Designing a minibinder for an S1-like RNA-binding protein

The target, an S1-like domain-containing RNA-binding protein from Cecembia sp., has this sequence: MKELGRLNSLLINRFTANGAYLALHEGGEILLPKSYLSGKEKEGEEIEVFVYTDSEDRPVAVTQRPMALLDEFAVLEAKEITKFGAFLDWGLPKDLFVPQAEMRKTMEVGKKYLVRICKDHKTERLIGVSKYEDFLIKDTQGFEEGQEISILIFEETDLGFKALIEDNFEGLLYKNEIFQPV

The starting binder, 91 residues long, is: MADDISVVIVIKDPDDPDKALGYIFRLKNGERLYASADGGSPLQPISKDNADDLLSYLRAYGIRLTVDEFEVDSEDAREQAEALLAELRSR

Here is the predicted structure of the unmutated complex.
């Protein structure tokens, strides 16, 4: 579905005891659970929602925003760990699942890890992928001296810090080259 | 009954139906416990939502992992579930 993992403005078709059913762009409906409704919404009104799946893999709409959308990176805290995968807090009631096969290394509860939000085509769910190297542009041609860039520091190493540059490039900041105020 | 187990879920190797990889226990009070079969993850709590999410994922990947669910609805089932839980707890 086109709405999955994105912010959407969807038409309210009808209300039920369970919440509001919203119109999907290519047909069908999705539930916005009653707990997200103020009671002032009206049929025919559009509402801003994020679309993902519940713990039973059913599509669901929410009015909350996750820390990252589909195809974005985030540094997220691991909340629960199993041999089969980890559950990371991304700001929604259902944690983001990272399958074991998508991990770079074993995760630990309370530590933070860089993940990309991806669609798992077999289950049609959003998952985290910690094997981020396959998504990086390895050639940094196109950056110029003095250019203002965005960075996300995601890992401390023995020599410094790894950073995601402009959401696409990996860089390394060396500890011995970092000025500290005195 | 000391442990109040309602369901035992066994996650198995699809190539070896006698080889468990992990366990999820559903307690009658609604709590879930998880342990790996190899001892890498000792018996620990897991939230209902994350346990359900994991099982839904694993069932969709059934060719790679098998999930068997056993209701604890007899004296024999209860004795087996309690023995398994006690063993996992002792690790």
């Amino acid at each position: 579905m086109k709405e999955l993992g994105r912010l959407n403005s969807l038409l309210i078709n009808r209300f039920t005891a369970n919440g509001a059913y919203l119109a999907l762009h290519e047909g069908g409906e999705i539930l916005l659970p009653k707990s997200y409704l103020s009671g002032k919404e009206k049929e025919g009104e559009e509402i801003e929602v994020f679309v993902y799946t519940d713990s039973e893999d059913r599509p669901v709409a929410v009015t909350q925003r996750p820390m990252a959308l589909l195809d974005e990176f985030a540094v997220l805290e691991a909340k629960e760990i199993t041999k089969f995968g980890a559950f990371l807090d991304w700001g929604l009631p259902k944690d983001l699942f990272v399958p074991q096969a998508e991990m770079r290394k074993t995760m630990e509860v309370g530590k933070k890890y860089l993940v990309r939000i991806c669609k798992d085509h077999k289950t049609e769910r959003l998952i985290g992928v910690s094997k981020y190297e396959d998504f990086l542009i390895k050639d940094t041609q196109g950056f110029e001296e003095g250019q203002e860039i965005s960075i996300l520091i995601f890992e401390e190493t023995d020599l410094g810090f790894k950073a995601l540059i402009e959401d696409n490039f990996e860089g390394l900041l060396y500890k011995n080259e970092i000025f500290q105020p005195v | 009954m000391a442990d109040d187990i309602s369901v035992v879920i066994v996650i198995k190797d699809p190539d070896d139906p006698d080889k468990a990889l992990g366990y999820i226990f559903r307690l009658k009070n609604g709590e879930r416990l998880y342990a790996s079969a190899d001892g890498g993850s000792p018996l620990q709590p897991i939230s209902k939502d994350n346990a359900d999410d994991l099982l839904s994922y694993l069932r969709a990947y059934g060719i790679r992992l098998t999930v068997d669910e056993f209701e604890v609805d007899s004296e024999d089932a209860r004795e087996q579930a309690e023995a398994l839980l006690a063993e996992l707890r002792s690790r």

The site includes the target's aromatic F84, F87 and F97, acidic D57, E80, D95 and D120, and basic K83, K94, K122 and R125. The binder meets it with its first helix, several strands and loops. Nothing here has been tested experimentally; structures and outcomes alike are model predictions. Each step mutates the template, meaning the best design so far, and is compared with it. Mutated positions always belong to the binder.

If the binder carried L to D at position 54 and Y to G at position 57, would it bind more strongly? In the helix, L54 rests against the target's T82, F84, F87 and F97, and Y57 against F97, P99 and R125. No, predicted binding weakens sharply, and no reliable complex emerges. Putting a charge among aromatic rings while deleting a neighbouring ring probably dismantles the hydrophobic contact.

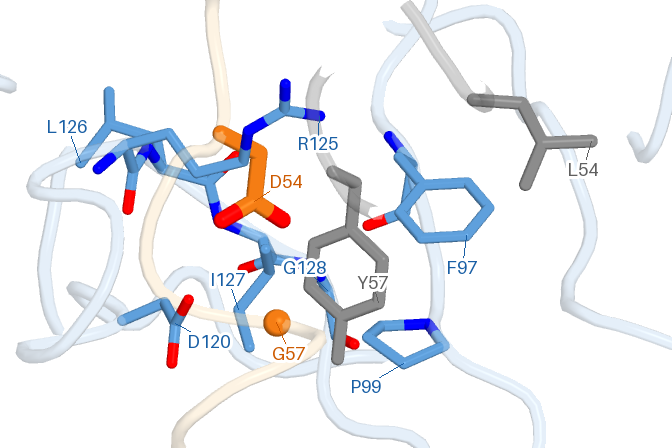
L to D at 54 and Y to G at 57, overlaid on the template's pose near target F97, P99 and R125, with old side chains gray, new ones orange and target residues blue. Dashes in these pictures mark polar contacts in a single prediction; the discussion ignores those that don't recur across predictions.

Do Y to F at position 34 and L to I at position 58 favour binding or disfavour it? Y34, on a strand, touches the target's T82 and hydrogen-bonds to the K83 backbone; helical L58 touches F84. They disfavour it, in the model. F34 meets T82 and F84, and I58 still reaches F84, but the hydrogen bond disappears with the hydroxyl, a plausible cost.

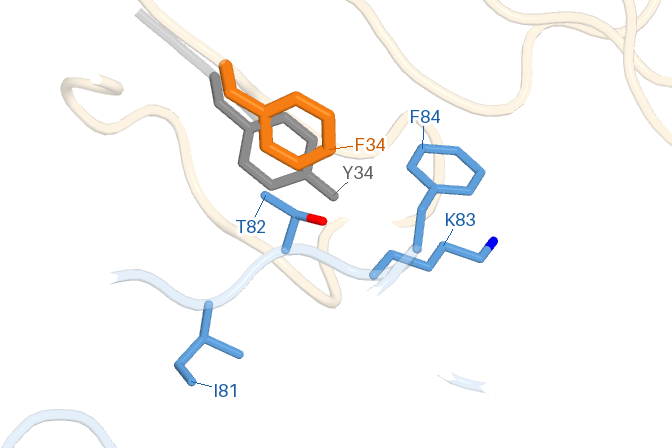
Y to F at 34, beside target T82, K83 and F84.

Do G to A at position 22 and S to F at position 56 compromise binding? G22, on a strand, only grazes the target's F84, and helical S56 hydrogen-bonds to D57. They don't; they are predicted to strengthen it. A22 now meets F84, and F56 lies against the target's D57, T123 and R125. Both add nonpolar contact, so either could be responsible. This becomes the template.

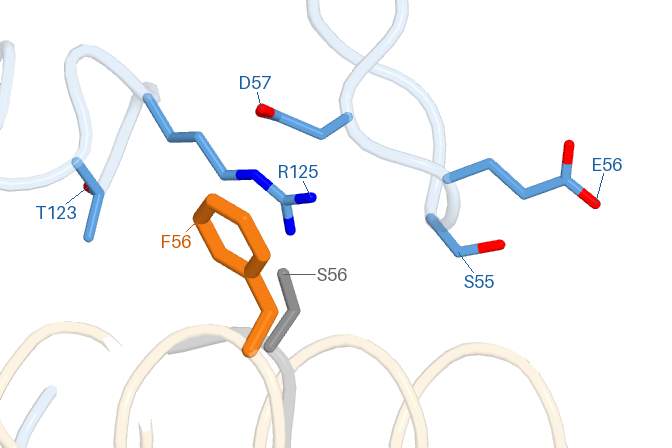
S to F at 56, beside target D57, T123 and R125.

Might D to A at position 38 and N to H at position 50 make a weaker binder? D38, in a loop, forms a salt bridge with the target's K83; helical N50 hydrogen-bonds to E80 and D95 and touches F87. Yes, a weaker binder is predicted. H50 keeps those partners, but A38 loses the bridge, and the binder's S47 loses its backbone bond to E80. Either loss may matter.

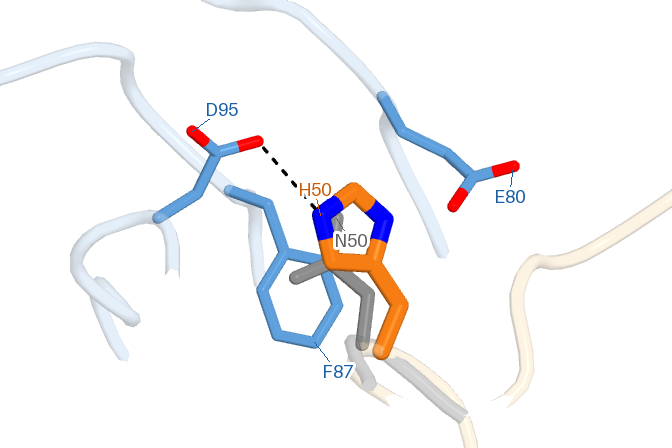
N to H at 50, beside target E80, F87 and D95.

With D to E at position 49 and D to L at position 53, would binding get stronger? On the helix, D49 hydrogen-bonds to the target's S55, while D53 touches F87 and forms salt bridges with K94 and R125. No, it is expected to weaken greatly. E49 merely brushes K94, and L53 keeps only F87. Leucine cannot pair with the basic residues, which likely contributes alongside the lost S55 bond.

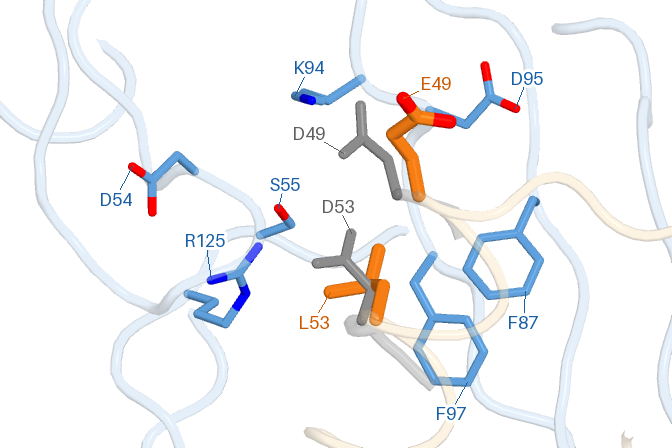
D to E at 49 and D to L at 53, near target S55, F87, K94 and R125.

Do S to N at position 47 and A to R at position 60 help or hinder? Both sit in loops, where the S47 backbone bonds to the target's E80 and A60 skims K122 and T123. They hinder badly in the prediction, leaving no dependable pose. An arginine near the target's K122 could be repelled, but that is conjecture.

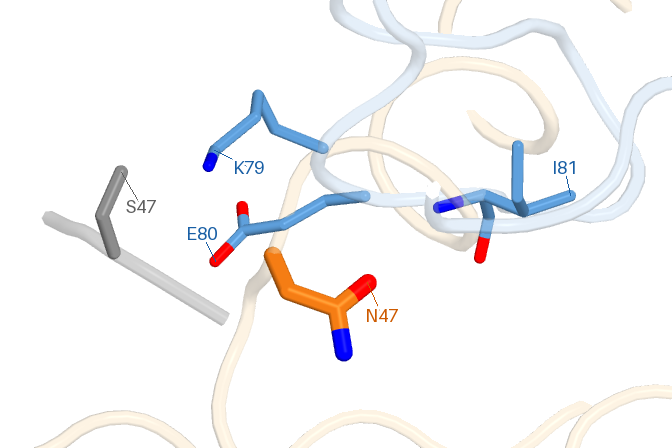
S to N at 47, overlaid on the template's pose near target K79, E80 and I81.

Is binding compromised by Y to R at position 57 and L to R at position 58? Y57 covers the target's F97 and P99, and L58 meets F84. Yes, modelled binding is compromised. R57 hardly reaches R125, and R58 finds no steady partner. Long, charged side chains seem poor substitutes on this hydrophobic surface.

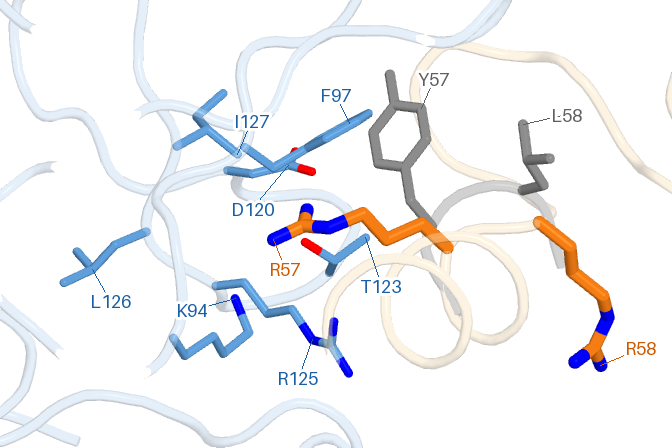
Y to R at 57 and L to R at 58, near target F97, D120 and R125.

Would Y to L at position 34 and S to N at position 47 give a weaker binder? Y34 bonds to the target's K83 backbone, and the S47 backbone to E80. Yes, much weaker by prediction, with no trustworthy placement. Leucine lacks tyrosine's ring and hydroxyl, though the asparagine may share the blame.

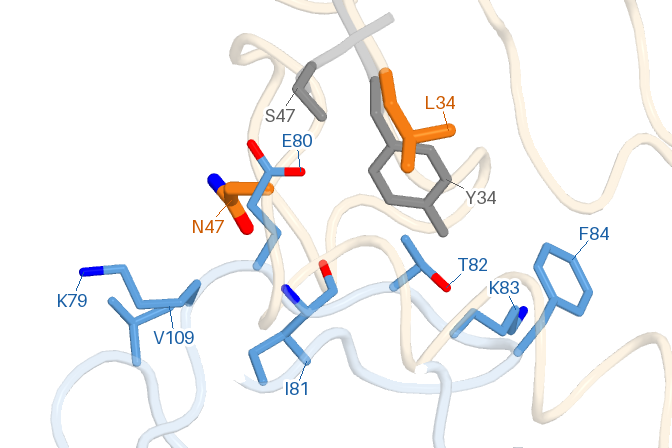
Y to L at 34 and S to N at 47, overlaid on the template's pose near target E80, T82 and K83.

If the binder had F to R at position 56 and L to T at position 58, would it hold on more tightly? F56 lies against the target's D57, T123 and R125, and L58 against F84. No, the computed binding is far weaker. R56 shifts to the target's E56 and the S55 backbone, while T58 loses F84. Giving up nonpolar contact at both positions probably outweighs the new hydrogen bond.

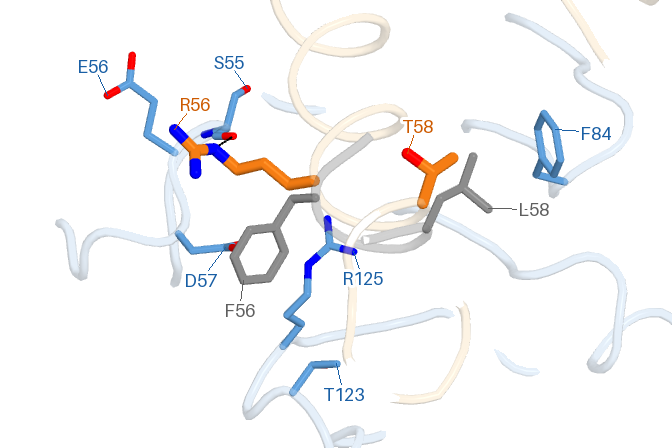
F to R at 56 and L to T at 58, near target S55, E56 and F84.

Do I to H at position 11 and L to F at position 54 favour binding? I11, on the first strand, touches the target's F84, and L54 sits among T82, F84, F87 and F97. They are predicted to disfavour it. H11 makes no steady contact, F54 misses F97, and the binder's A22 loses F84. Polarity at 11 or bulk at 54 may spoil the fit.

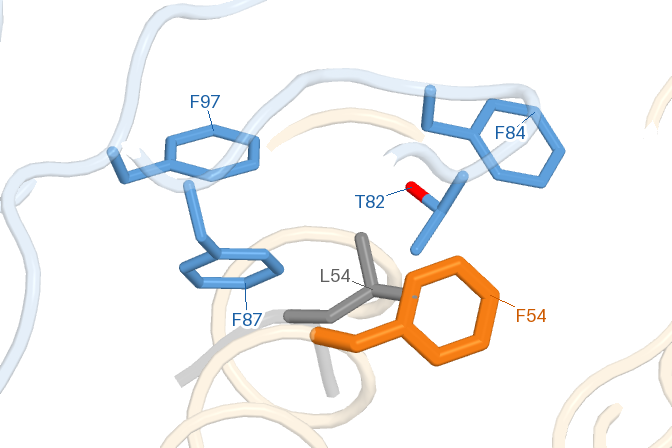
L to F at 54, among target T82, F84, F87 and F97.

Does binding suffer with Y to K at position 34 and Y to S at position 57? These tyrosines meet the target's T82 and K83, and F97 and P99, respectively. Yes, severely in the model, which cannot place the binder with confidence. Both rings are gone, and a lysine beside the target's K83 may add repulsion.

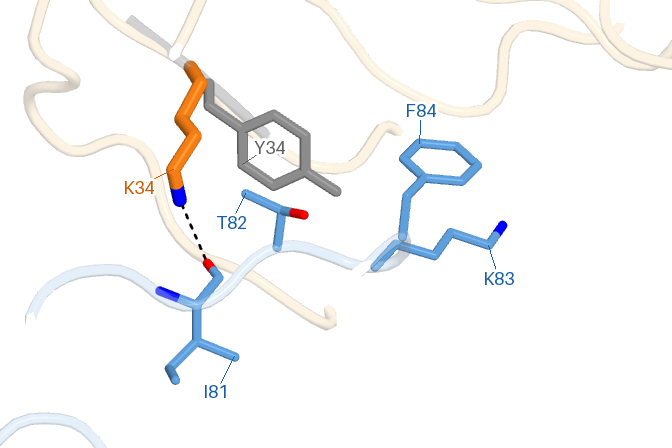
Y to K at 34, beside target T82, K83 and F84.

Do S to K at position 47 and N to Y at position 50 make this a weaker binder? The S47 backbone bonds to the target's E80, and N50 to both E80 and D95. Yes, it is expected to be weaker. K47 just brushes D95, and Y50 bonds to D95 while only resting against E80 and F87. Losing the hydrogen bonds to E80 is a likely reason.

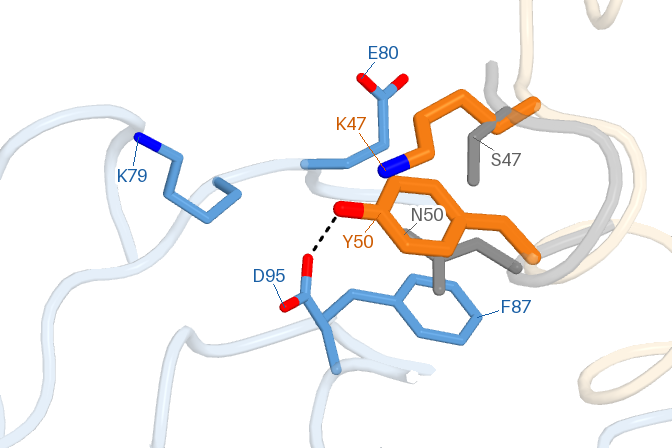
S to K at 47 and N to Y at 50, near target E80, F87 and D95.

Would R to Y at position 26 and R to T at position 32 strengthen binding? Both arginines lie on strands, without steady target contact. Yes, predicted binding gets stronger. Neither new residue engages the target, so contacts do not explain the gain. Both mutations join the template.

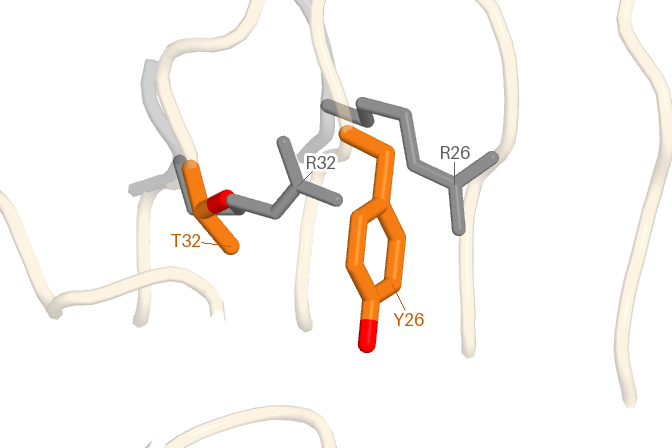
R to Y at 26 and R to T at 32, with no target residue close enough to show.

Do Y to A at position 61 and F to Y at position 70 favour binding or disfavour it? Y61, in a loop, hydrogen-bonds to the target's D120 and touches K122; F70, on a strand, has no steady target contact. They favour it, according to the model. A61 only grazes K122 and Y70 stays off the interface, so the cause is unclear, but the D120 bond appears dispensable. Both mutations are carried forward.

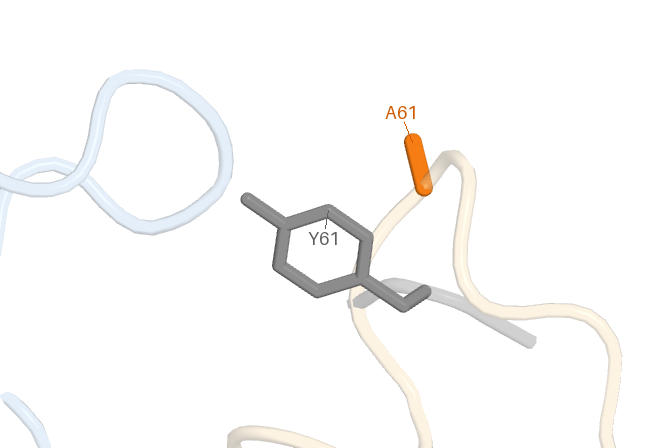
Y to A at 61, with the old binder overlaid on the new pose and no target residue close enough to show.

Do Q to P at position 44 and Y to P at position 57 compromise binding? Q44, in a loop, lightly touches the target's I81, and Y57 covers F97 and P99. Yes, predicted binding drops steeply, with no credible pose. Proline at 57 removes the ring and may also distort the helix.

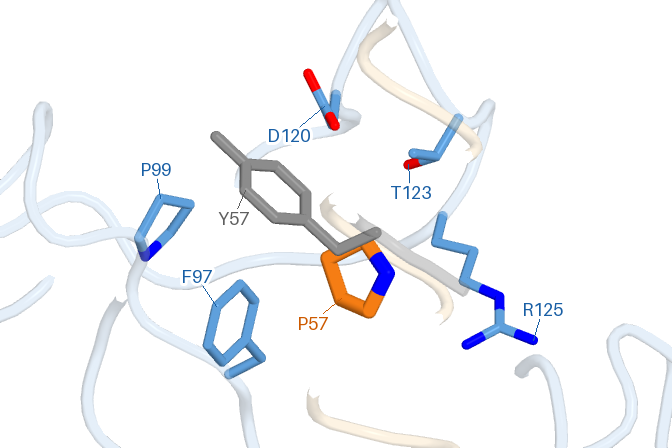
Y to P at 57, overlaid on the template's pose near target F97 and P99.

Might I to L at position 11 and N to Y at position 50 yield a weaker binder? I11 touches the target's F84, and N50 bonds to E80 and D95. Yes, a far weaker one is predicted. L11 retains F84, but Y50 again bonds only to D95, and the binder's S47 loses its E80 bond. This points toward E80 once more, without explaining the larger drop.

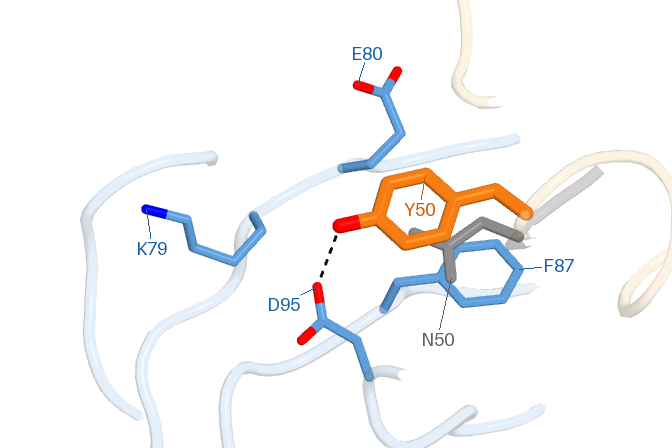
N to Y at 50, beside target E80, F87 and D95.

With S to N at position 47 and Y to L at position 57, would the binder grip more strongly? The S47 backbone bonds to the target's E80, and Y57 spans F97 and P99. No, modelled binding weakens greatly. N47 keeps the bond, while L57 meets F97 and T123 but misses P99. Leucine may be too small here, although every variant with N47 also fares very poorly.

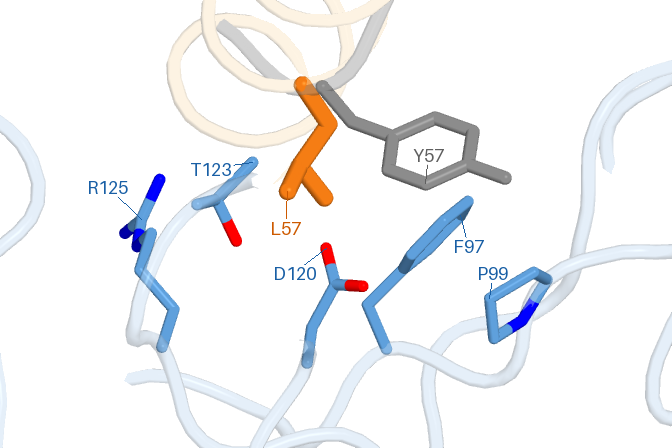
Y to L at 57, near target F97, P99 and T123.

Do Y to W at position 34 and A to V at position 60 help binding or harm it? Y34 touches the target's T82 and bonds to the K83 backbone; A60 skims K122 and T123. They harm it, the model predicts. W34 leans on T82 and K83 without the hydrogen bond, V60 meets T123, and the binder's L21 loses F84. The added bulk apparently fails to repay those losses.

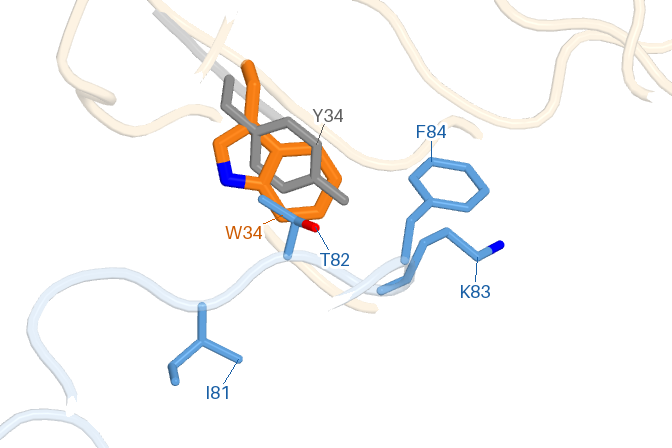
Y to W at 34, beside target T82, K83 and F84.

The best design overall, predicted to bind far better than the start and with a confidently modelled interface, gains A22, Y26, T32, F56, A61 and Y70: MADDISVVIVIKDPDDPDKALAYIFYLKNGETLYASADGGSPLQPISKDNADDLLFYLRAAGIRLTVDEYEVDSEDAREQAEALLAELRSR

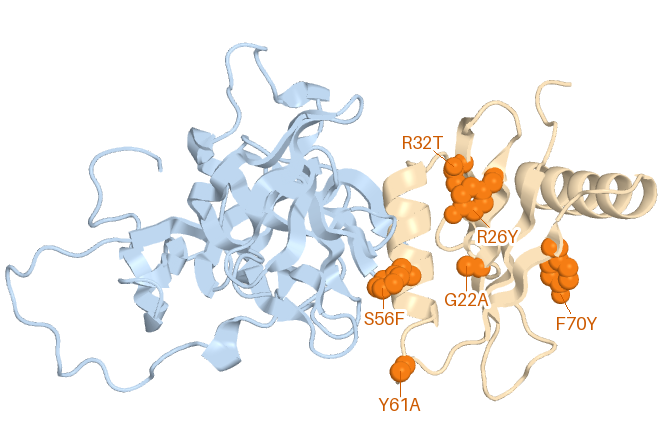
The final complex, with the target pale blue, the binder pale orange and side chains that differ from the start as orange spheres.

What does this target want from a binder? Since mutations came in pairs, individual roles remain inferences. The predictions favour nonpolar side chains around the target's F84, supplied by I11, L21, A22, L54, L58 and L65, with L54 also reaching F87 and F97. They favour aromatic rings on the helix: Y57 over the target's F97 and P99, and F56 against T123 and R125.

Around that core, they favour keeping the binder's polar links: Y34 to the K83 backbone, D38 to K83, the S47 backbone to E80, D49 to S55, N50 to E80 and D95, and D53 to K94 and R125. Alanine suffices at 61. The changes to avoid, on these predictions, are charged or polar replacements in the hydrophobic patch, loss of either tyrosine at 34 or 57, larger residues at 47 or 50, and removal of the acidic groups facing the target's basic residues.